# Substitutions in a minibinder against a DJ-1/PfpI domain protein

The target is a DJ-1/PfpI domain-containing protein from leotiomyceta.

Target sequence: MTSTTPNKTLFRVGVLLLPSVQLLDASAIDLFGMITPEYLQACGLPKALVDMGVPVEIHYISATGAGTYMALTASATLPVTDSLSSPAVQPGQLDALLIPGPDPRTVPGEDVLVFLRAHKAADKTDILIICTGSFPAGFAGLLDGKTVTGPRALLGKLKEVFPAGNFVARRWERDGRIWSSGAITNGLDLTAAYLHDKFQKELADLVCGMAEVGDRGQDY

Starting binder: SPKNQPPATEQEIADLRALKARFLASFDRKYEASVRAGGGGMSRARYEILRRIFEEAMRKVIREAEAR

Predicted structure:
């Protein structure tokens, strides 16, 4: 008798924590927590709907390494579960990687850029770039040749710094495995769209309906 | 999954339909109680949206069981 995943394949998602991530950008990870059977059960849903849930494993990733804490805005902190070199977060081990927006003045270290380039090159990870996450993604070359968006107030600067990207003014945009959003809560609209693309419609509808997100449309 | 998994029985389908009915009735009663108490809970528009979402999800579960 082998021990296997009983109902659904484990969905593995990473969150890249750079100094100082916008708390509301990072909140997009909560929608991935809401697709789990444990969360659905806590909501009081009948077992048949709880069983639609997908097991999710969340990794909080930083250059600072497992066991450290990363500061976010609003005096929030998150524990780091994985270093950039952790086997669990390498290409092939994550289904999705969220890049919530750091302070745009932060210059990513070479280790961060190498990590992002490896995921891009392996072409196995969906990359969800939220708000100013477009800057570290751009420095890693993830936007090259892609139709993408970013914060509306910064689209001019993004085009100047990353001229190989095709920047559009939408709440969110998808080009292959590269997903990108505008500022702050537009990352929730992006994530709602991603859940509808990746998971059963009825599960995505439950989560987005209960969270009251994802009903603003793709265009401003 | 092995090809020898049995089809859903008529009793299993009936149980799912009963579960759907009980859950939706409970949801409706909570909404109606909120309205009688003078509101302050979910708006009618929101109630209708969530009810549709729950109903469609339960119908999908039933259809999948019927197809087994």
């Amino acid at each position: 008798m082998t021990s296997t995943t009983p109902n659904k394949t484990l969905f593995r998602v990473g969150v890249l924590l750079l100094p100082s991530v916008q708390l509301l950008d990072a909140s997009a990870i909560d929608l991935f927590g809401m697709i789990t059977p444990e969360y659905l059960q806590a909501c009081g849903l009948p077992k048949a709907l709880v069983d639609m849930g997908v097991p999710v494993e969340i990794h909080y990733i930083s250059a600072t390494g497992a066991g450290t804490y990363m500061a976010l805005t609003a005096s929030a902190t998150l524990p780091v579960t994985d270093s950039l070199s952790s086997p669990a977060v390498q290409p092939g081990q994550l289904d999705a990687l969220l890049i919530p927006g750091p302070d745009p003045r932060t210059v990513p270290g070479e280790d961060v850029l190498v990590f992002l380039r490896a995921h891009k090159a392996a072409d196995k990870t969906d990359i969800l770039i939220i708000c100013t996450g477009s800057f570290p993604a751009g420095f890693a070359g993830l936007l090259d040749g892609k139709t993408v968006t970013g914060p509306r107030a910064l689209l001019g600067k993004l085009k100047e710094v990353f001229p190989a990207g095709n920047f559009v003014a939408r709440r969110w945009e998808r080009d292959g495995r590269i997903w990108s959003s505008g500022a702050i809560t537009n990352g929730l609209d992006l994530t709602a769209a991603y859940l509808h693309d990746k998971f059963q419609k009825e599960l995505a509808d439950l989560v987005c309906g209960m969270a009251e997100v994802g009903d603003r449309g793709q265009d401003y | 999954s092995p090809k020898n998994q049995p089809p859903a029985t008529e009793q299993e389908i009936a149980d799912l339909r009963a579960l759907k009915a009980r859950f939706l009735a409970s949801f409706d009663r909570k909404y109606e109680a909120s309205v009688r108490a003078g509101g302050g809970g979910m708006s009618r528009a929101r109630y209708e949206i969530l009810r549709r979402i729950f109903e469609e999800a339960m119908r999908k579960v039933i259809r999948e069981a019927e197809a087994r």

All structures and binding effects here are computed predictions that only experiments could confirm.

## Candidate 1

What does R46E do in the binder's second helix?

Prediction: Computed binding drops sharply. Binder Arg46 hydrogen-bonds to the backbone of target Gly209 and rests against target Glu212, whereas the variant has no reliable pose. Glutamate cannot donate that bond and probably repels Glu212.

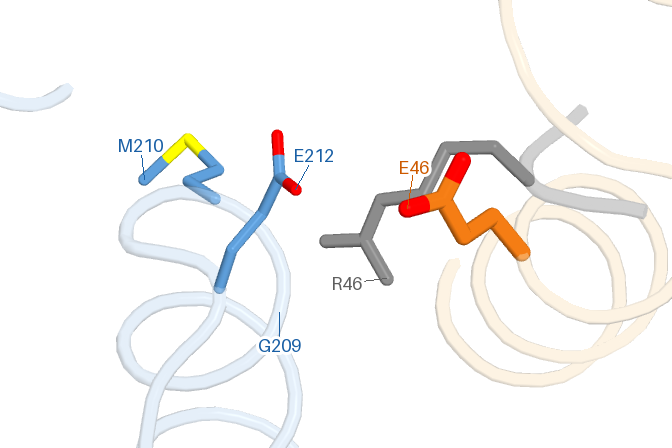
R46E near target Gly209, Met210 and Glu212, with the old side chain gray, the new one orange and target residues blue. In every panel, a dashed line is a polar contact in that particular model; the text counts only contacts that most of the models share.

## Candidate 2

How does K60E fare, farther along that helix?

Prediction: The calculation strongly disfavors it. Binder Lys60 lies against target Glu202, and with glutamate there the model cannot place the binder confidently. Repulsion between neighboring acids is a likely cause.

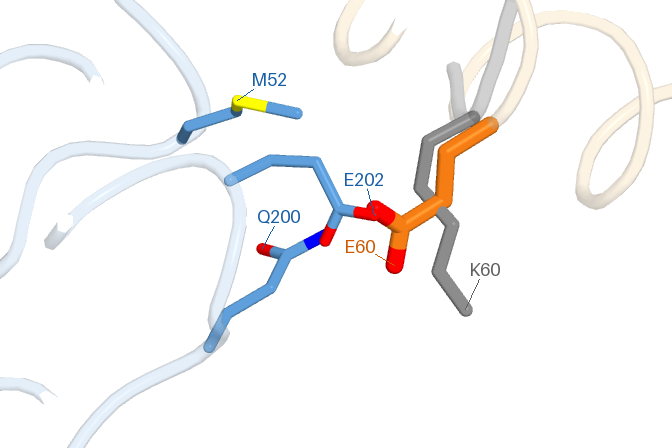
K60E, laid onto the parent's pose, near target Met52, Gln200 and Glu202.

## Candidate 3

What about E56S, also in the second helix?

Prediction: It is predicted to strengthen binding, and this candidate becomes the parent. Binder Glu56 sits close to the similarly charged target Asp205, while serine only grazes target Glu202. The gain probably comes from removing a repulsion.

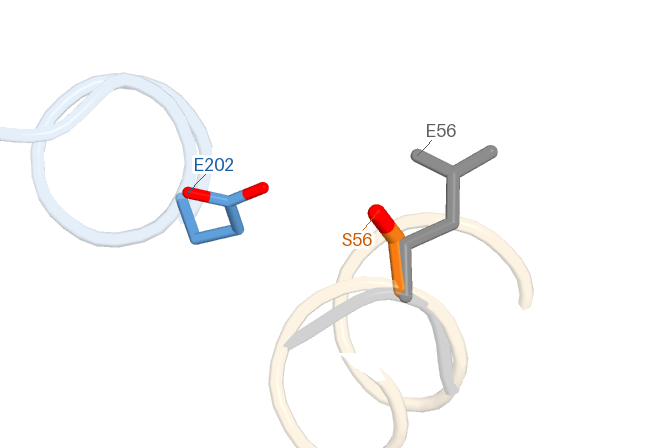
E56S beside target Glu202.

## Candidate 4

How does the neighboring position respond to A57V?

Prediction: This candidate is far less likely to bind, by the model. Binder Ala57 nestles against target Met52 and Glu202, and no dependable pose emerges with valine. The branched side chain may not fit where the helix runs so close to the target.

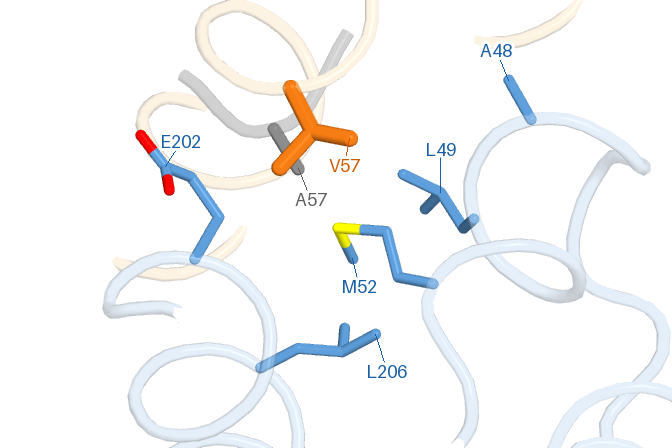
A57V among target Ala48, Leu49, Met52, Glu202 and Leu206.

## Candidate 5

What happens with L19F in the first helix?

Prediction: It is predicted to weaken binding greatly. Binder Leu19 meets target Pro46, but the variant's placement is uncertain. Although both side chains are hydrophobic, a rigid ring may fit this spot poorly.

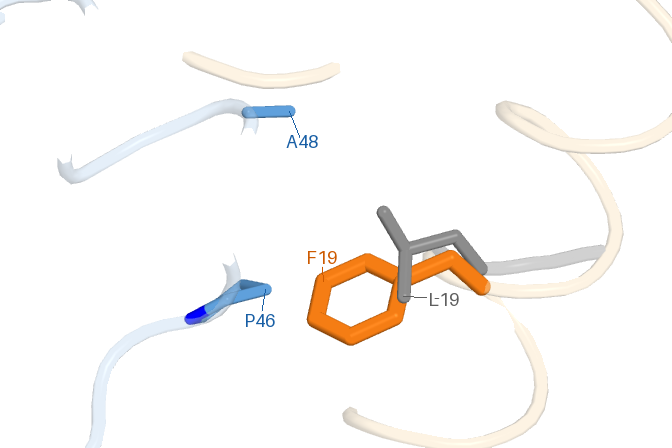
L19F, laid onto the parent's pose, near target Pro46 and Ala48.

## Candidate 6

What comes of changing both helices with L16F+S56K+V61F?

Prediction: Computed binding falls steeply. In the parent, target Ala48 touches binder Val61 and, faintly, Leu16, while binder Ser56 brushes target Glu202. The variant has no trustworthy pose. New rings could crowd Ala48, but no single substitution can be blamed.

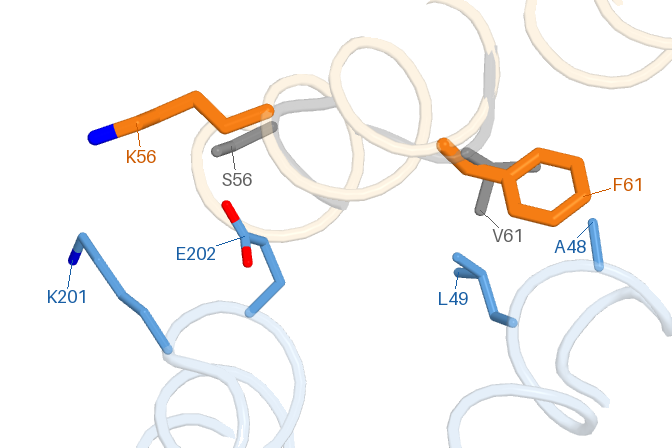
V61F and S56K, laid onto the parent's pose, near target Ala48, Leu49, Lys201 and Glu202.

## Candidate 7

What is the effect of M58F in the second helix?

Prediction: The calculation favors it, and it joins E56S in the parent. Binder Met58 contacts target Ala48 and Leu49, whereas phenylalanine lies against target Pro46 and Leu49. The flat ring plausibly covers this nonpolar patch better than flexible methionine does.

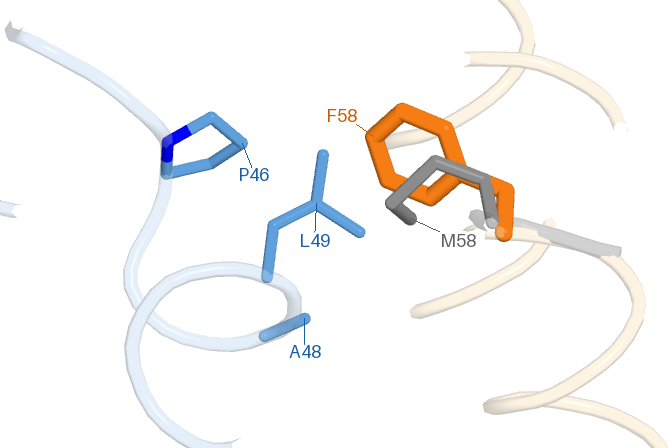
M58F beside target Pro46, Ala48 and Leu49.

## Candidate 8

How does the second helix take I53N?

Prediction: The substitution is predicted to be very harmful. Binder Ile53 presses against target Asp205 and Leu206, and with asparagine the model finds no convincing pose. A polar amide probably cannot replace the hydrophobic contact with Leu206.

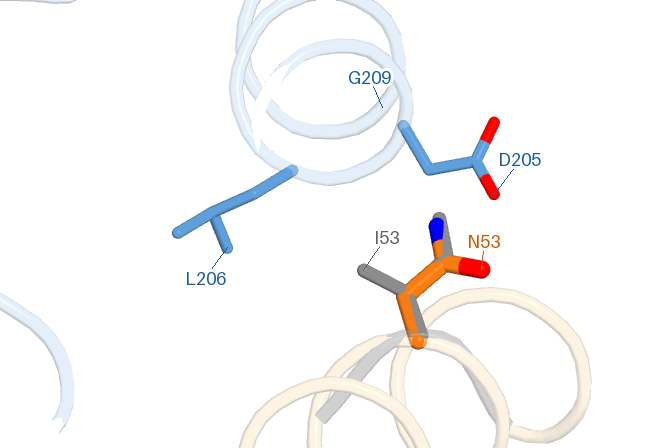
I53N, laid onto the parent's pose, near target Asp205, Leu206 and Gly209.

## Candidate 9

What does F54W do, one residue along?

Prediction: Computed binding goes down. Binder Phe54 contacts target Leu45 and Leu206, and tryptophan keeps these while also reaching target Leu49 and Met210. The contacts do not explain the loss, though they show that touching more of the target need not help.

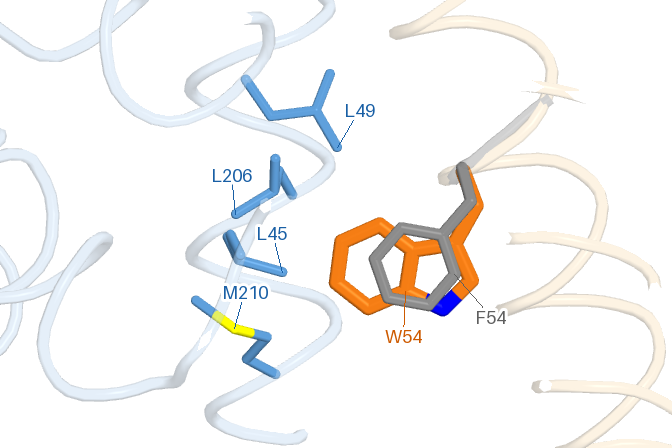
F54W among target Leu45, Leu49, Leu206 and Met210.

## Candidate 10

And L50F, a helical turn earlier?

Prediction: It is predicted to be harmless but no improvement, so the parent stays. Binder Leu50 rests on target Gly209. Phenylalanine adds target Met210, but binder Phe58 loses touch with target Pro46, and these changes may cancel.

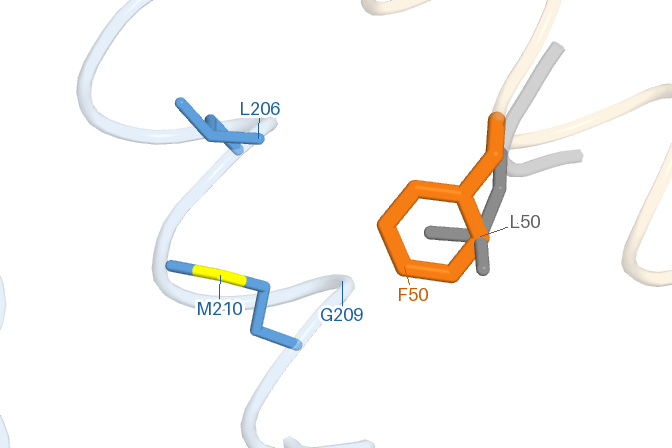
L50F near target Leu206, Gly209 and Met210.

## Candidate 11

How does L19P+R46K+A57L, spanning both helices, compare with the parent?

Prediction: It is heavily disfavored by the calculation, with no reliable pose. In the parent, binder Leu19 meets target Pro46, binder Ala57 meets target Met52, and binder Arg46 bonds to target Gly209 and forms a salt bridge with Glu212. Proline could distort the first helix, lysine could lose arginine's bonding geometry, and leucine could be too large, but their effects cannot be separated.

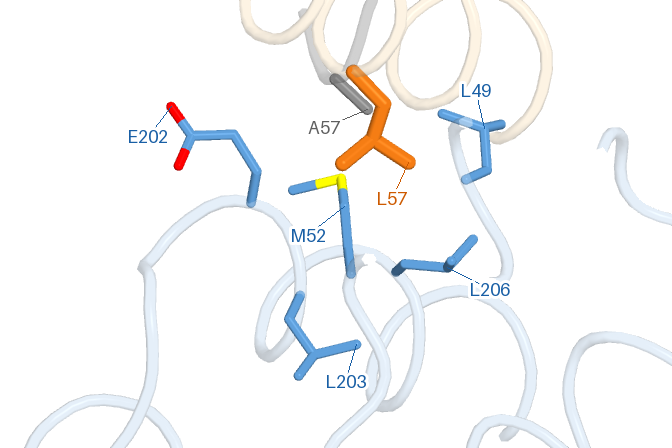
A57L among target Leu49, Met52, Glu202, Leu203 and Leu206.

## Candidate 12

What follows from L16M+F23W+E64L, again across both helices?

Prediction: The combination is predicted to weaken binding. Binder Met16 loses leucine's faint contact with target Ala48. Binder Trp23 still meets target Leu45 and Pro46, binder Leu64 still skims target Gln200, and binder Val61 gains target Leu49. These modest shifts reveal no clear cause.

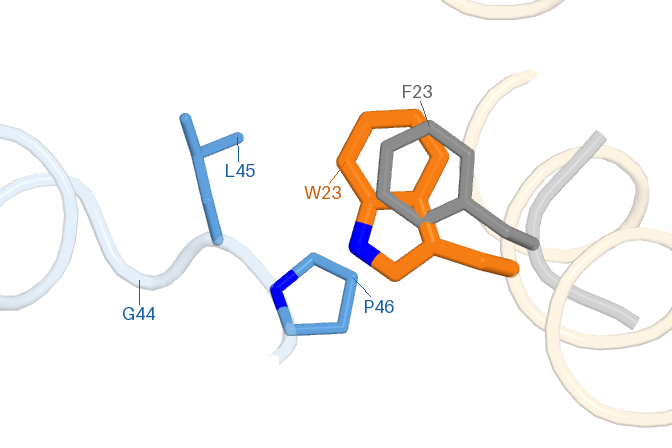
F23W beside target Gly44, Leu45 and Pro46.

## Candidate 13

What does F23S do alone in the first helix?

Prediction: The model makes this candidate less likely to bind. Binder Phe23 covers Leu45 and Pro46 in a target loop, while serine scarcely reaches Pro46. The lost hydrophobic cover apparently outweighs a new contact between binder Ala57 and target Leu49.

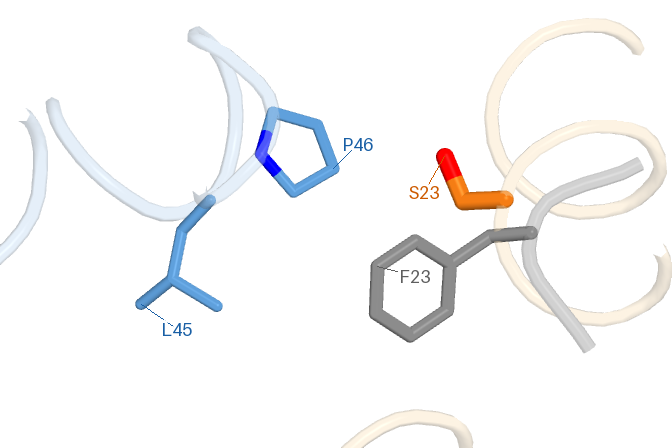
F23S beside target Leu45 and Pro46.

## Candidate 14

How does I49K+L50Q+K60Y fare in the second helix?

Prediction: Computed binding goes up, and all three substitutions enter the parent. Binder Ile49 has no lasting target contact, whereas lysine forms a salt bridge with target Asp215. Binder Gln50 trades leucine's packing against target Gly209 for light contact with Leu206, Gly209 and Met210. Binder Tyr60 keeps lysine's contact with target Glu202 and adds Gln200. The new charge pair is a plausible contributor, but it is not tested alone.

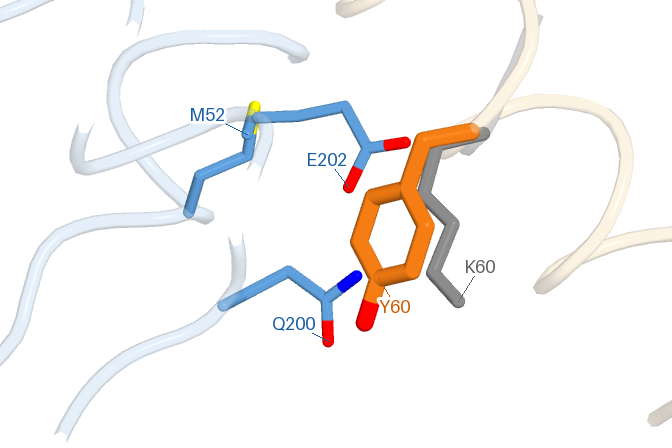
K60Y near target Met52, Gln200 and Glu202.

## Candidate 15

What happens across the two helices with L19F+F23Y+F58Y?

Prediction: Binding is predicted to weaken greatly. Binder Phe19 loses leucine's contact with target Pro46, and binder Tyr23 keeps Pro46 but loses target Leu45. Binder Tyr58 still meets target Pro46 and Leu49. L19F, very harmful alone in an earlier parent, may be responsible, though the added hydroxyls could also suit this nonpolar patch poorly.

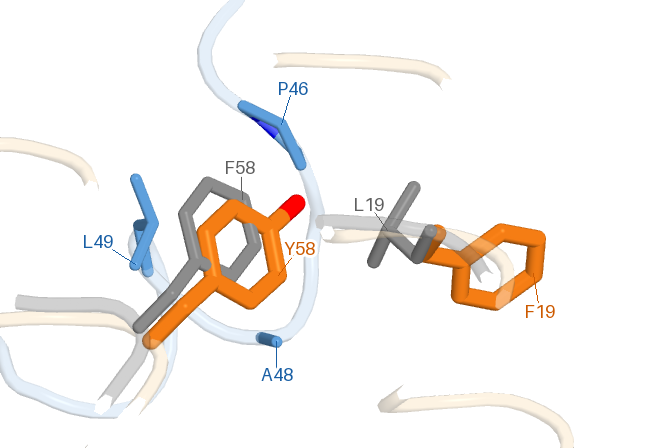
F58Y and L19F near target Pro46, Ala48 and Leu49.

## Candidate 16

What does Y60A do in the second helix?

Prediction: Computed binding is about unchanged, and the parent keeps Tyr60. Alanine retains the contact with target Glu202 but gives up target Gln200, which now hydrogen-bonds to binder Glu64. The ring seems dispensable, perhaps because that bond compensates.

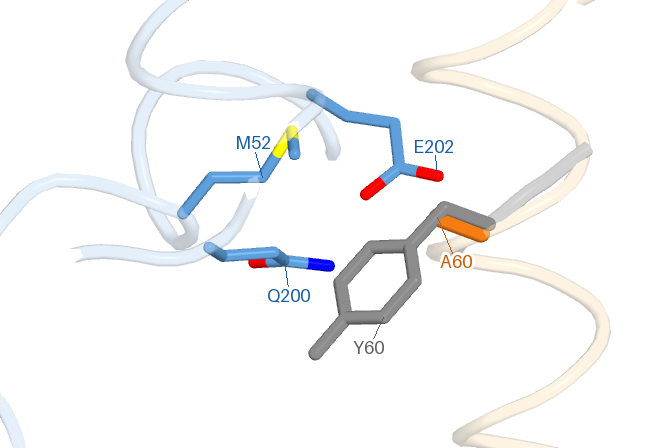
Y60A near target Met52, Gln200 and Glu202.

## Candidate 17

How does the same helix respond to A57H?

Prediction: The calculation strongly disfavors it. Binder Ala57 sits against target Met52, and histidine leaves the binder without a credible placement. As with valine, lack of room is the likely reason.

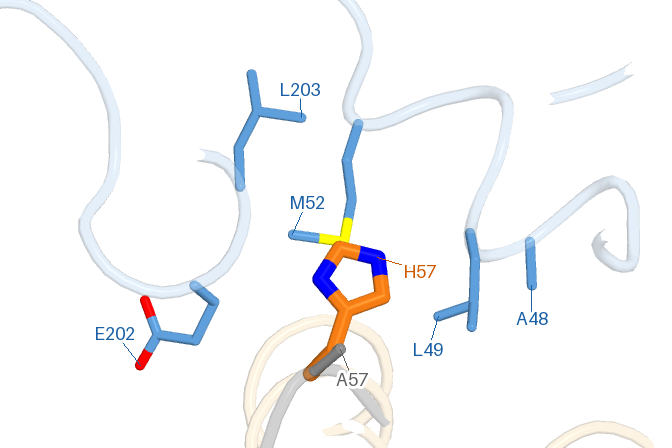
A57H, laid onto the parent's pose, among target Ala48, Leu49, Met52, Glu202 and Leu203.

## What does this target want from a binder?

Candidate 14, carrying I49K+L50Q+E56S+M58F+K60Y, is the best design overall. It is predicted to bind far better than the start, with a confidently modelled interface.

Its sequence: SPKNQPPATEQEIADLRALKARFLASFDRKYEASVRAGGGGMSRARYEKQRRIFESAFRYVIREAEAR

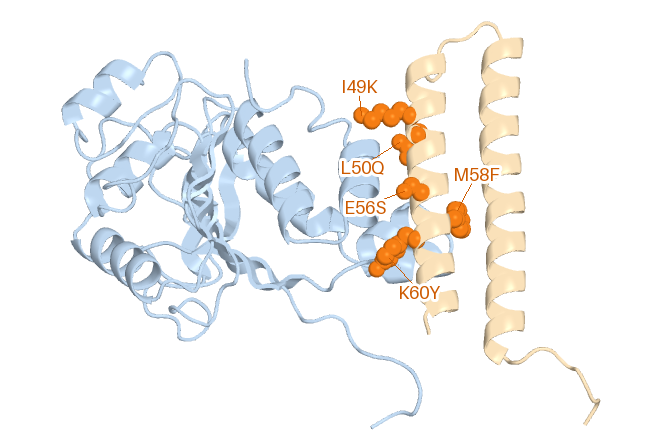
The final complex, with the target pale blue, the binder pale orange and side chains that differ from the start as orange spheres.

The predictions favor a closely fitted hydrophobic center. Binder Leu19, Phe23 and Phe58 cover the patch formed by target Leu45, Pro46 and Leu49, while binder Ile53 and Phe54 meet target Leu206. Binder position 57, against target Met52, does best as a small alanine.

Around this center, the predictions favor side chains compatible with the target's acids. These are binder Arg46 at target Gly209 and Glu212, a neutral serine at binder position 56, and possibly binder Lys49 opposite target Asp215. Binder positions 50 and 60 allow some variety.

The calculation argues against acids at binder positions 46, 56 and 60, small polar residues at 23 and 53, and extra bulk at 19, 54 and 57.